The starting design was a nanobody set against a phosphoesterase from a Cryomorphaceae bacterium, lying across a helix and a neighbouring loop of the target. The structures were all computed, and each change in binding reflects how a prediction rated the interface, not a measurement.

Target sequence: MLLDKRPLILTLKLNPEAELFFNKLREEYFPPERNYLKAHLTLFHALPGEQLSEIQSGLKEIAGKTIPFQLKPESWKAIGKGVAFILDCPELISLHQQLQSRWTSHLTRQDAQKLWPQITIQNKVSLEEARITMDKIKDLRPPPIQGIGFNLFYYDNGPWEFIESYFFP

Starting nanobody: QVQLVESGGGLVQAGGSLRLSCAASGSISDINFIGWYRQAPGKQRELVAAIIRPSMIVYADSVKGRFTLSRDNAKNTVYLQMNSLKPEDTAVYYCNVDPVLSYWGQGTQVTVSS

The predicted pose of the binder on its target:
């Protein structure tokens, strides 16, 4: 029996207002030939694909017990070859820690680290281009940002392959 | 607090146009987010277009190319120009500045006949 071994990526599902805002910025500032993805807030980068059923069961249980929550906008930040938006959300940190504890035996080094919530709107550009972007957007503030669920994908070296959304009630 | 009142709805044939107005009780130049939403019977309220300060405008895919959002700061009003209307656009339309924590108004009914 062949199992899909591709890593799983878990993102926080955002409210439509935030999705449209960050996707618009990504459309404008991400190099178009490399912009395979919609804007996202990654929770886990490489969960084991062969454990898909266990991962999905945990997501269903935790999502079912989670009430939508707001994320506090913090700041724009240069991230070397690009720009990301930094968020402050103790509720998300706690939720992430619950998932880490549930999947302890399945975590890579990266996924075992503390979450730093961020949404990338630009990457793979020069340092100078990132600085120009920062200057252009310095006064731009996002709309209200809310976590409303989880999105689960297979990692692929281009567009990610969507599996399922899990909504907070 | 800024109060918002929707107007400009009505009955129109498919392919027609309407312009909705969102009139504010005070200045809109400093408001960070102003969104237009719609809710059809039996469906969830959905975002159709928004202005985000200073001048960023976003549209839902379902209305892109047909709807145009604009503002007139002197009149403290945001307009939603709706062209090429379809029966699927039939809904009550609302404007709002904070859809998570804000009161929703009465809205304005748009009905598109086939």
């Amino acid at each position: 029996m062949l199992l899909d071994k591709r890593p799983l990526i878990l993102t926080l599902k955002l409210n439509p207002e935030a999705e449209l805002f960050f996707n618009k910025l990504r459309e404008e500032y991400f190099p178009p030939e490399r912009n395979y993805l919609k804007a996202h807030l990654t929770l886990f980068h490489a969960l084991p694909g062969e454990q898909l059923s266990e991962i999905q069961s945990g997501l269903k249980e935790i999502a079912g017990k989670t009430i939508p929550f707001q994320l506090k906008p913090e700041s724009w930040k240069a991230i070397g070859k690009g720009v990301a938006f930094i968020l402050d959300c103790p509720e998300l940190i706690s939720l992430h820690q619950q998932l880490q504890s549930r999947w302890t035996s399945h975590l890579t080094r990266q996924d075992a680290q503390k979450l730093w919530p961020q949404i990338t709107i630009q990457n793979k550009v020069s340092l100078e281009e990132a600085r120009i972007t920062m200057d252009k957007i310095k006064d731009l503030r996002p709309p209200p940002i809310q976590g409303i669920g989880f999105n689960l994908f297979y990692y692929d070296n281009g567009p990610w392959e969507f599996i399922e959304s899990y909504f907070f009630p | 607090q800024v109060q918002l009142v929707e107007s400009g709805g009505g009955l129109v044939q498919a392919g027609g146009s309407l312009r909705l107005s969102c009139a504010a009780s005070g200045s809109i130049s400093d408001i960070n987010f102003i969104g237009w939403y719609r809710q059809a019977p039996g469906k969830q309220r959905e975002l159709v277009a928004a202005i985000i300060r200073p001048s960023m405008i976003v549209y839902a895919d379902s209305v892109k190319g047909r709807f145009t959002l604009s503002r007139d700061n002197a009149k403290n009003t945001v307009y939603l120009q709706m062209n090429s209307l379809k029966p699927e656009d039939t809904a009550v339309y609302y404007c709002n500045v904070d859809p998570v924590l804000s009161y929703w108004g009465q809205g304005t009914q748009v009905t598109v006949s086939s």

Residues are numbered sequentially along each chain, not by an antibody scheme. On the helix, the target's Glu17 was hydrogen bonded to the binder's Tyr37 and touched by Phe33, Leu47 and Pro99. From CDR2, Ile52, Met56 and Val58 covered the target's Leu20, Phe21, Lys24 and Leu25. At the loop, the binder's Asn32 hydrogen bonded to the backbone of Arg141 and Pro142.

The first candidate changed proline 54 to arginine in CDR2, where the proline only grazed the target's Leu140. In a word, predicted binding was worse, and by a wide margin. The variant could not be placed on the target with confidence, so there were no contacts to interpret. A long, charged side chain may have been hard to accommodate, or the loop may have needed proline's rigidity.

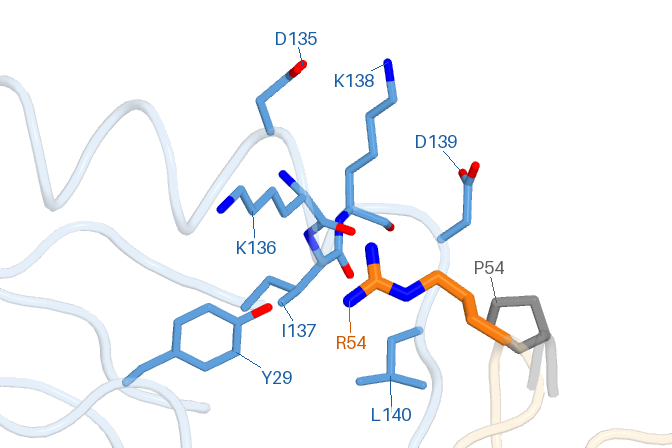
Proline 54 to arginine, laid onto the earlier pose, with the old side chain in gray, the new one in orange and target residues including Lys138, Asp139 and Leu140 in blue. Dashes in these pictures mark polar contacts in a single prediction; the text goes by what most predictions agree on, which may be fewer bonds.

Next came arginine 53 to tyrosine. The binder's arginine had only brushed the target's Leu140 and Arg141. Predicted affinity came out ahead, and this became the best design so far. Tyr53 packed on Arg141 and hydrogen bonded to it, including backbone to backbone. Nearby, the binder's Asn32 traded its bonds to the loop backbone for one to Arg141, and Pro54 settled onto Leu140. Farther off, the binder's Lys64 formed a salt bridge with the target's Glu27. The mutation removed a positive charge beside another and supplied a flat ring for Arg141 to lie against, and both plausibly helped.

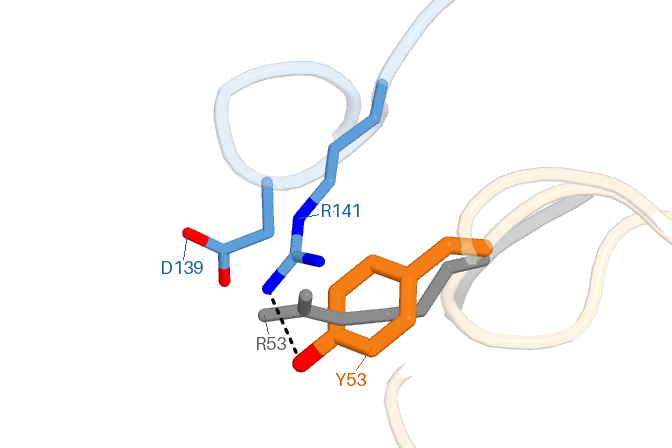
Arginine 53 to tyrosine, with the target's Asp139 and Arg141.

With Tyr53 in place, a candidate changed valine 58 to alanine. The valine had rested on Leu20 and Lys24 of the target helix. Modelled binding moved upward, and the mutation was carried forward. Alanine kept the same partners, while the binder's Ile52 lost contact with Pro143 and its Asp61 drew near the like-charged Glu27. Those shifts did not explain the gain. Possibly a smaller nonpolar group sat more comfortably against the helix.

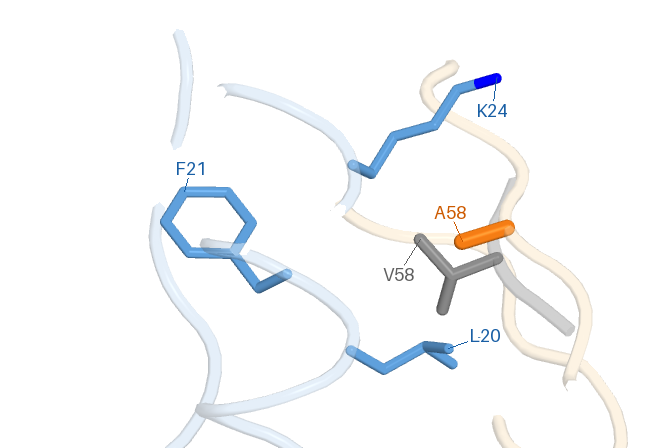
Valine 58 to alanine, with the target's Leu20, Phe21 and Lys24.

Proline 54 to glycine was tried on the design carrying Tyr53 and Ala58, in which the proline packed on the target's Leu140. The one-word summary of the prediction was worse, and greatly so. Glycine made no lasting contact. Tyr53 shifted toward Asp139 and Leu140 and lost its backbone bond to Arg141, and Asn32 lost its bond to Arg141 too. Proline restricts the backbone where glycine frees it, so the proline had probably been holding its neighbour in position.

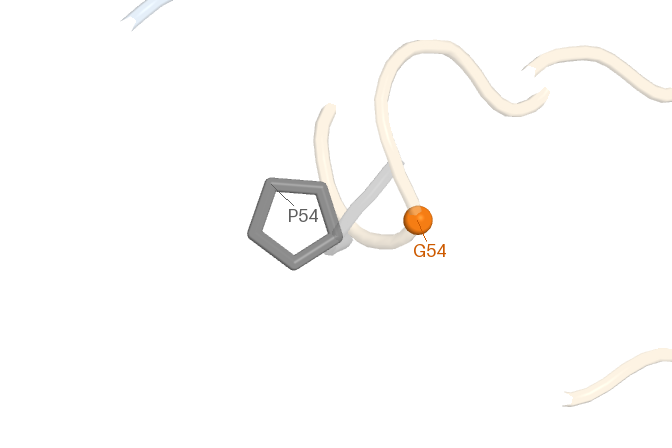
Proline 54 to glycine, with the old binder laid onto the new pose and no target residue near enough to draw.

The following mutation was tyrosine 53 to aspartate, replacing the residue that packed on the target's Arg141 and bonded to its backbone. Computed affinity fell behind the best design so far. Asp53 lay against Leu140 and formed no salt bridge with Arg141, which also lost its bond from Asn32. An opposite charge was apparently no substitute for the ring's broad surface.

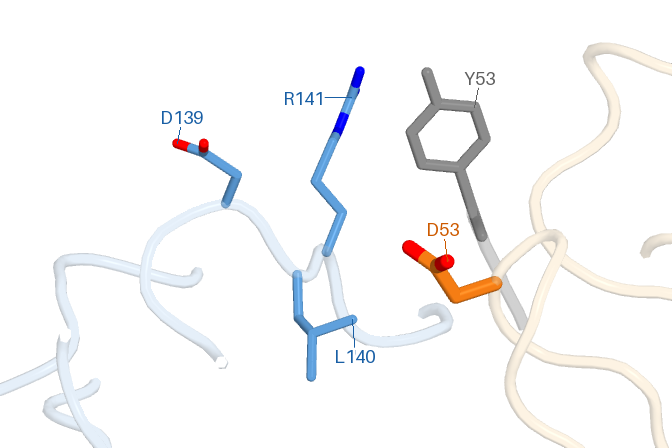
Tyrosine 53 to aspartate, with the target's Asp139, Leu140 and Arg141.

Tyrosine 53 to isoleucine put an aliphatic side chain in place of the same ring on Arg141. According to the model, binding dropped steeply. Ile53 made only glancing contact with Leu140 and Arg141, and the backbone bond was gone. Hydrophobicity alone did not seem enough, since a short, branched group cannot offer arginine the flat face that tyrosine does.

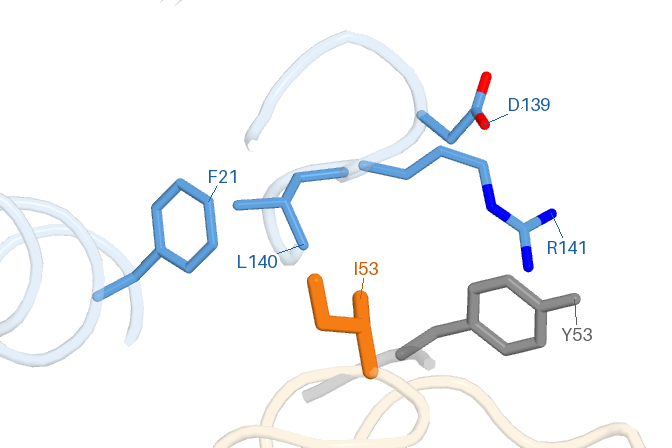
Tyrosine 53 to isoleucine, with the target's Phe21, Asp139, Leu140 and Arg141.

Another candidate changed proline 54 to tyrosine, at the contact with the target's Leu140. Summed up briefly, the prediction was much worse. The new ring found no stable partner. Tyr53 moved onto Leu140, the bonds to Arg141 from Asn32 and the Tyr53 backbone disappeared, and the binder's Met56 came off Leu25. A large side chain failed much as glycine had, which pointed to backbone shape rather than size.

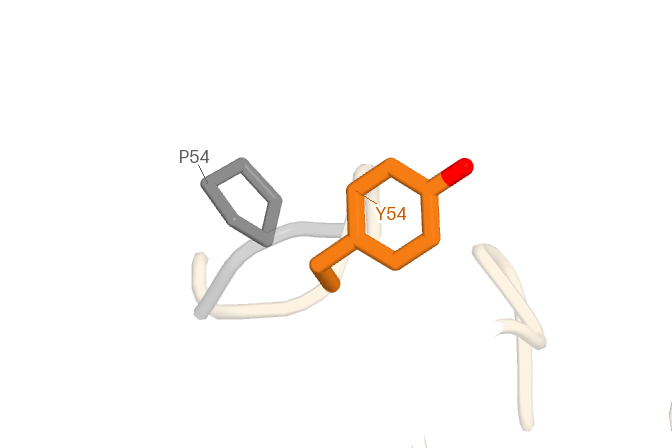
Proline 54 to tyrosine, with the old binder laid onto the new pose and no target residue within drawing range.

In CDR3, proline 99 to serine altered a residue that packed on the target's Glu17. Its expected affinity trailed the best design so far. Serine kept no consistent contact, and the binder's Lys64 ended up near the target's Lys38, a like charge. The likely cost was the lost packing on Glu17, perhaps along with a looser CDR3.

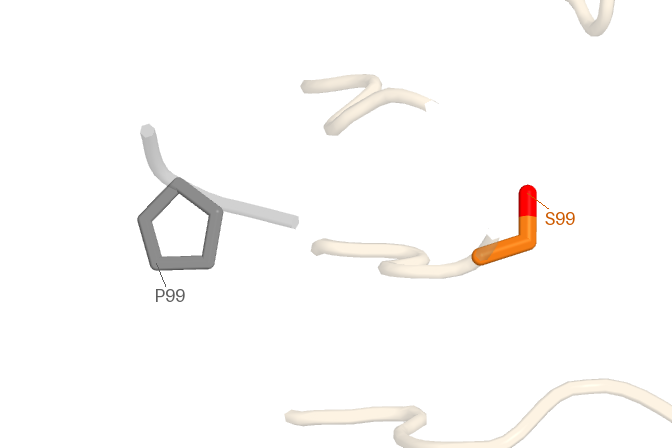
Proline 99 to serine, with the old binder laid onto the new pose and no target residue close enough to show.

Back in CDR2, isoleucine 52 to glutamate replaced a side chain resting on the target's Phe21. Modelled binding moved sharply downward, and no reliable pose emerged. With no contacts to read, I could only infer that a carboxylate was poorly tolerated against this nonpolar patch, where it would shed water and get little in return.

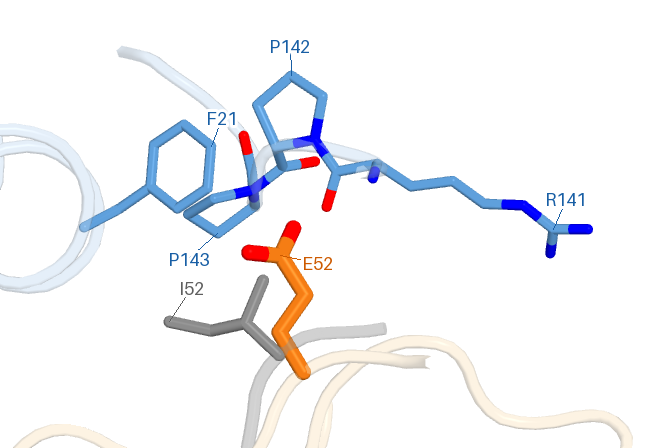
Isoleucine 52 to glutamate, laid onto the earlier pose, with the target's Phe21, Arg141, Pro142 and Pro143.

Proline 54 to glutamine again replaced the residue on the target's Leu140. My word for the predicted result was worse. Glutamine held no regular contact, Tyr53 slid toward Asp139 and Leu140, and Arg141 lost its bonds from Asn32 and the Tyr53 backbone. The rearrangement resembled that with glycine, again suggesting a role for proline in shaping the loop, though the contacts did not show why the penalty was milder.

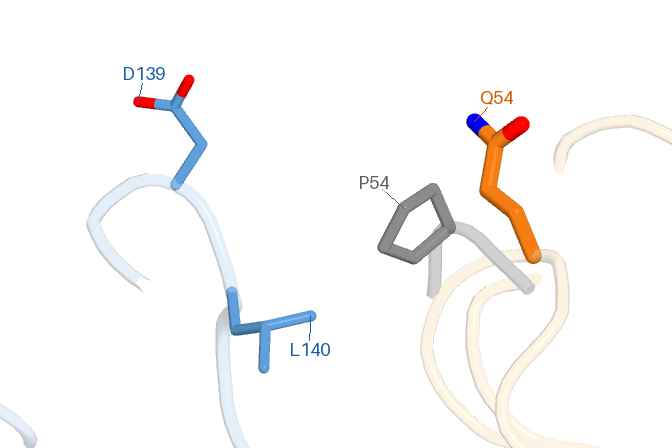
Proline 54 to glutamine, with the target's Asp139 and Leu140.

Tyrosine 59 to tryptophan enlarged a CDR2 residue that scarcely reached the target's Leu20. Predicted affinity came out about even, and the tyrosine was kept. Tryptophan made the same faint contact. The position seemed too peripheral for a larger ring to add useful packing.

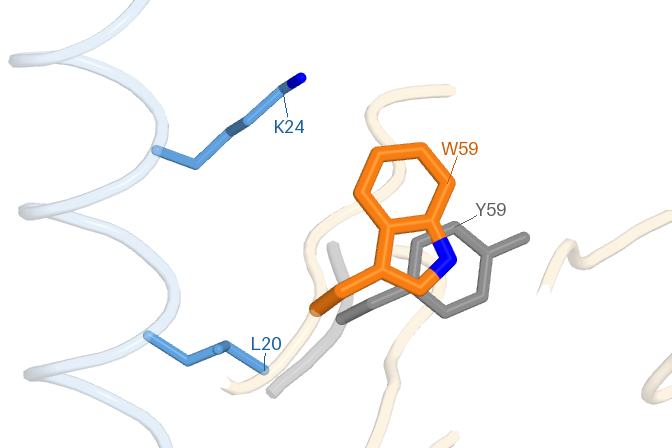
Tyrosine 59 to tryptophan, with the target's Leu20 and Lys24.

Beside it, alanine 58 to serine added a hydroxyl to the side chain packed on the target's Leu20 and Lys24. Per the model, binding went a long way down. Serine kept both contacts and even hydrogen bonded to the backbone of Leu20, but the backbone bond between Tyr53 and Arg141 was lost. A helical carbonyl usually has a partner already, so the new bond may not have repaid the cost of burying a polar group. Taken with valine, this suggested that the site preferred something both small and nonpolar.

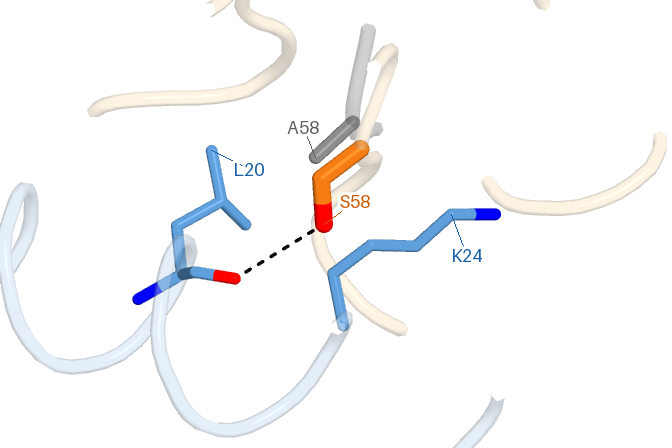
Alanine 58 to serine, with the target's Leu20 and Lys24.

Proline 54 to serine placed a small polar residue where the proline met the target's Leu140. The prediction, in short, was far worse. Serine did not stay in touch with the target, Tyr53 moved onto Leu140, and the same bonds to Arg141 from Asn32 and Tyr53 broke. Such different replacements causing a similar slip strengthened the inference that proline set the conformation of CDR2.

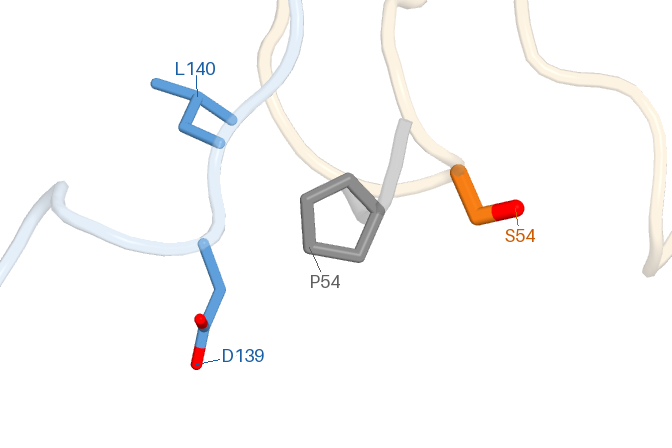
Proline 54 to serine, with the target's Asp139 and Leu140.

Methionine 56 to phenylalanine changed a residue that spanned helix and loop, touching the target's Phe21, Lys24, Leu25 and Leu140. The variant came out behind the best design so far in computed affinity. Phe56 lost Phe21 and reached Glu28 instead. Asn32 regained a bond to the backbone of Pro142, but Tyr53 lost its backbone bond to Arg141. The rigid ring probably could not settle into the space that methionine filled.

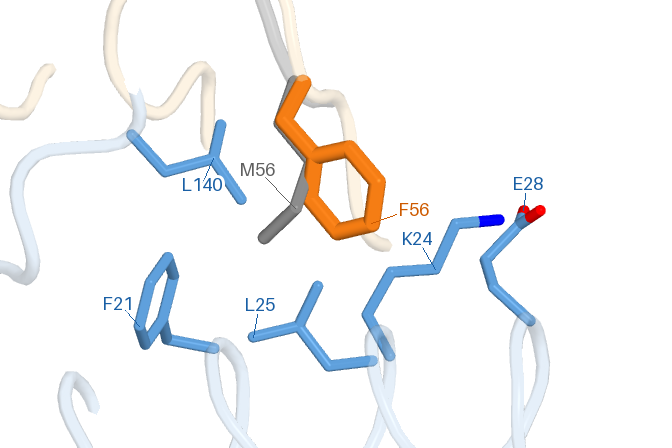
Methionine 56 to phenylalanine, with the target's Phe21, Lys24, Leu25, Glu28 and Leu140.

Isoleucine 52 to tyrosine returned to the side chain on the target's Phe21. Modelled binding moved strongly upward, making this the best design so far. Tyr52 packed on both Phe21 and Pro143 and hydrogen bonded to the backbone of Glu17 and Phe21. The ring appeared to bridge helix and loop while its hydroxyl reached the main chain. Unlike glutamate, it offered a polar tip on a large, uncharged body.

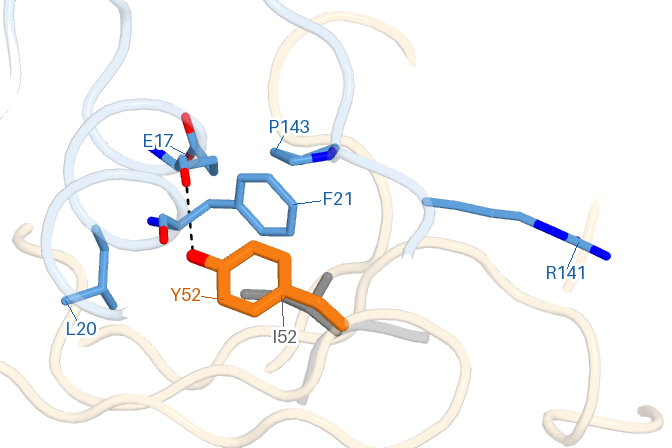
Isoleucine 52 to tyrosine, with the target's Glu17, Leu20, Phe21, Arg141 and Pro143.

On the design now carrying Tyr52, methionine 56 to leucine was tried at the patch formed by the target's Phe21, Lys24, Leu25 and Leu140. In a word, the prediction was neutral, and methionine stayed. Leucine preserved all those contacts, including the one with Phe21 that phenylalanine had lost. Either aliphatic side chain seemed to fit.

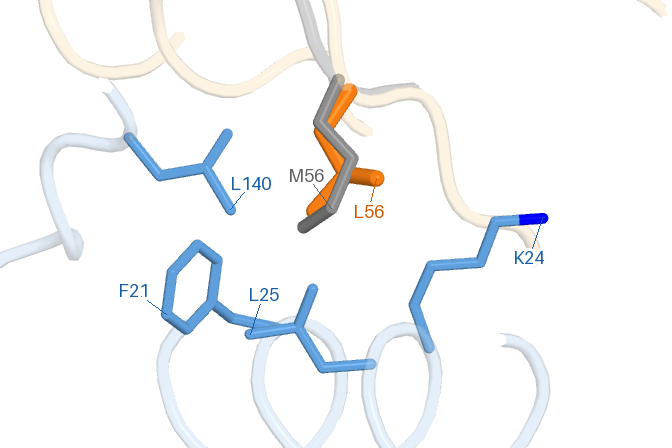
Methionine 56 to leucine, with the target's Phe21, Lys24, Leu25 and Leu140.

The best design overall combined arginine 53 to tyrosine, valine 58 to alanine and isoleucine 52 to tyrosine. Its interface was modelled with confidence, and it was predicted to bind far better than the start.

Final nanobody: QVQLVESGGGLVQAGGSLRLSCAASGSISDINFIGWYRQAPGKQRELVAAIYYPSMIAYADSVKGRFTLSRDNAKNTVYLQMNSLKPEDTAVYYCNVDPVLSYWGQGTQVTVSS

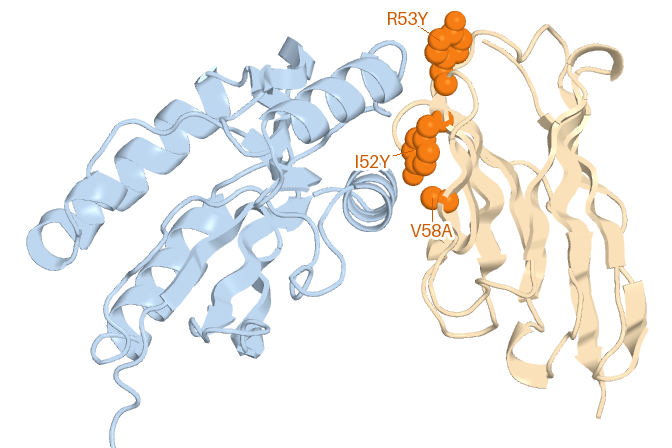
The whole final complex, with the target in pale blue, the binder in pale orange and the side chains that differ from the start as orange spheres.

For this target, the predictions favored a binder whose CDR2 held helix and loop together. They preferred tyrosine at binder position 52 to span the target's Phe21 and Pro143, tyrosine at 53 to lie along Arg141, and proline at 54 against Leu140. Position 56 suited methionine or leucine, and position 58 suited alanine against Leu20 and Lys24. Pro99 was worth keeping on Glu17, while tryptophan at 59 added nothing. The modelled interface also drew on the binder's Phe33, Tyr37 and Leu47 around Glu17, on Asp30 and Asn32 at Arg141, and on salt bridges from Asp61 to the target's Lys38 and from Lys64 to its Glu27, though none of those binder positions was varied. The predictions argued against a negative charge at 52, giving up the ring at 53, replacing the proline at 54, phenylalanine at 56, and extra bulk or a hydroxyl at 58. Many of the disfavored mutations broke the backbone bond between Tyr53 and Arg141, and new contacts elsewhere did not make up for it.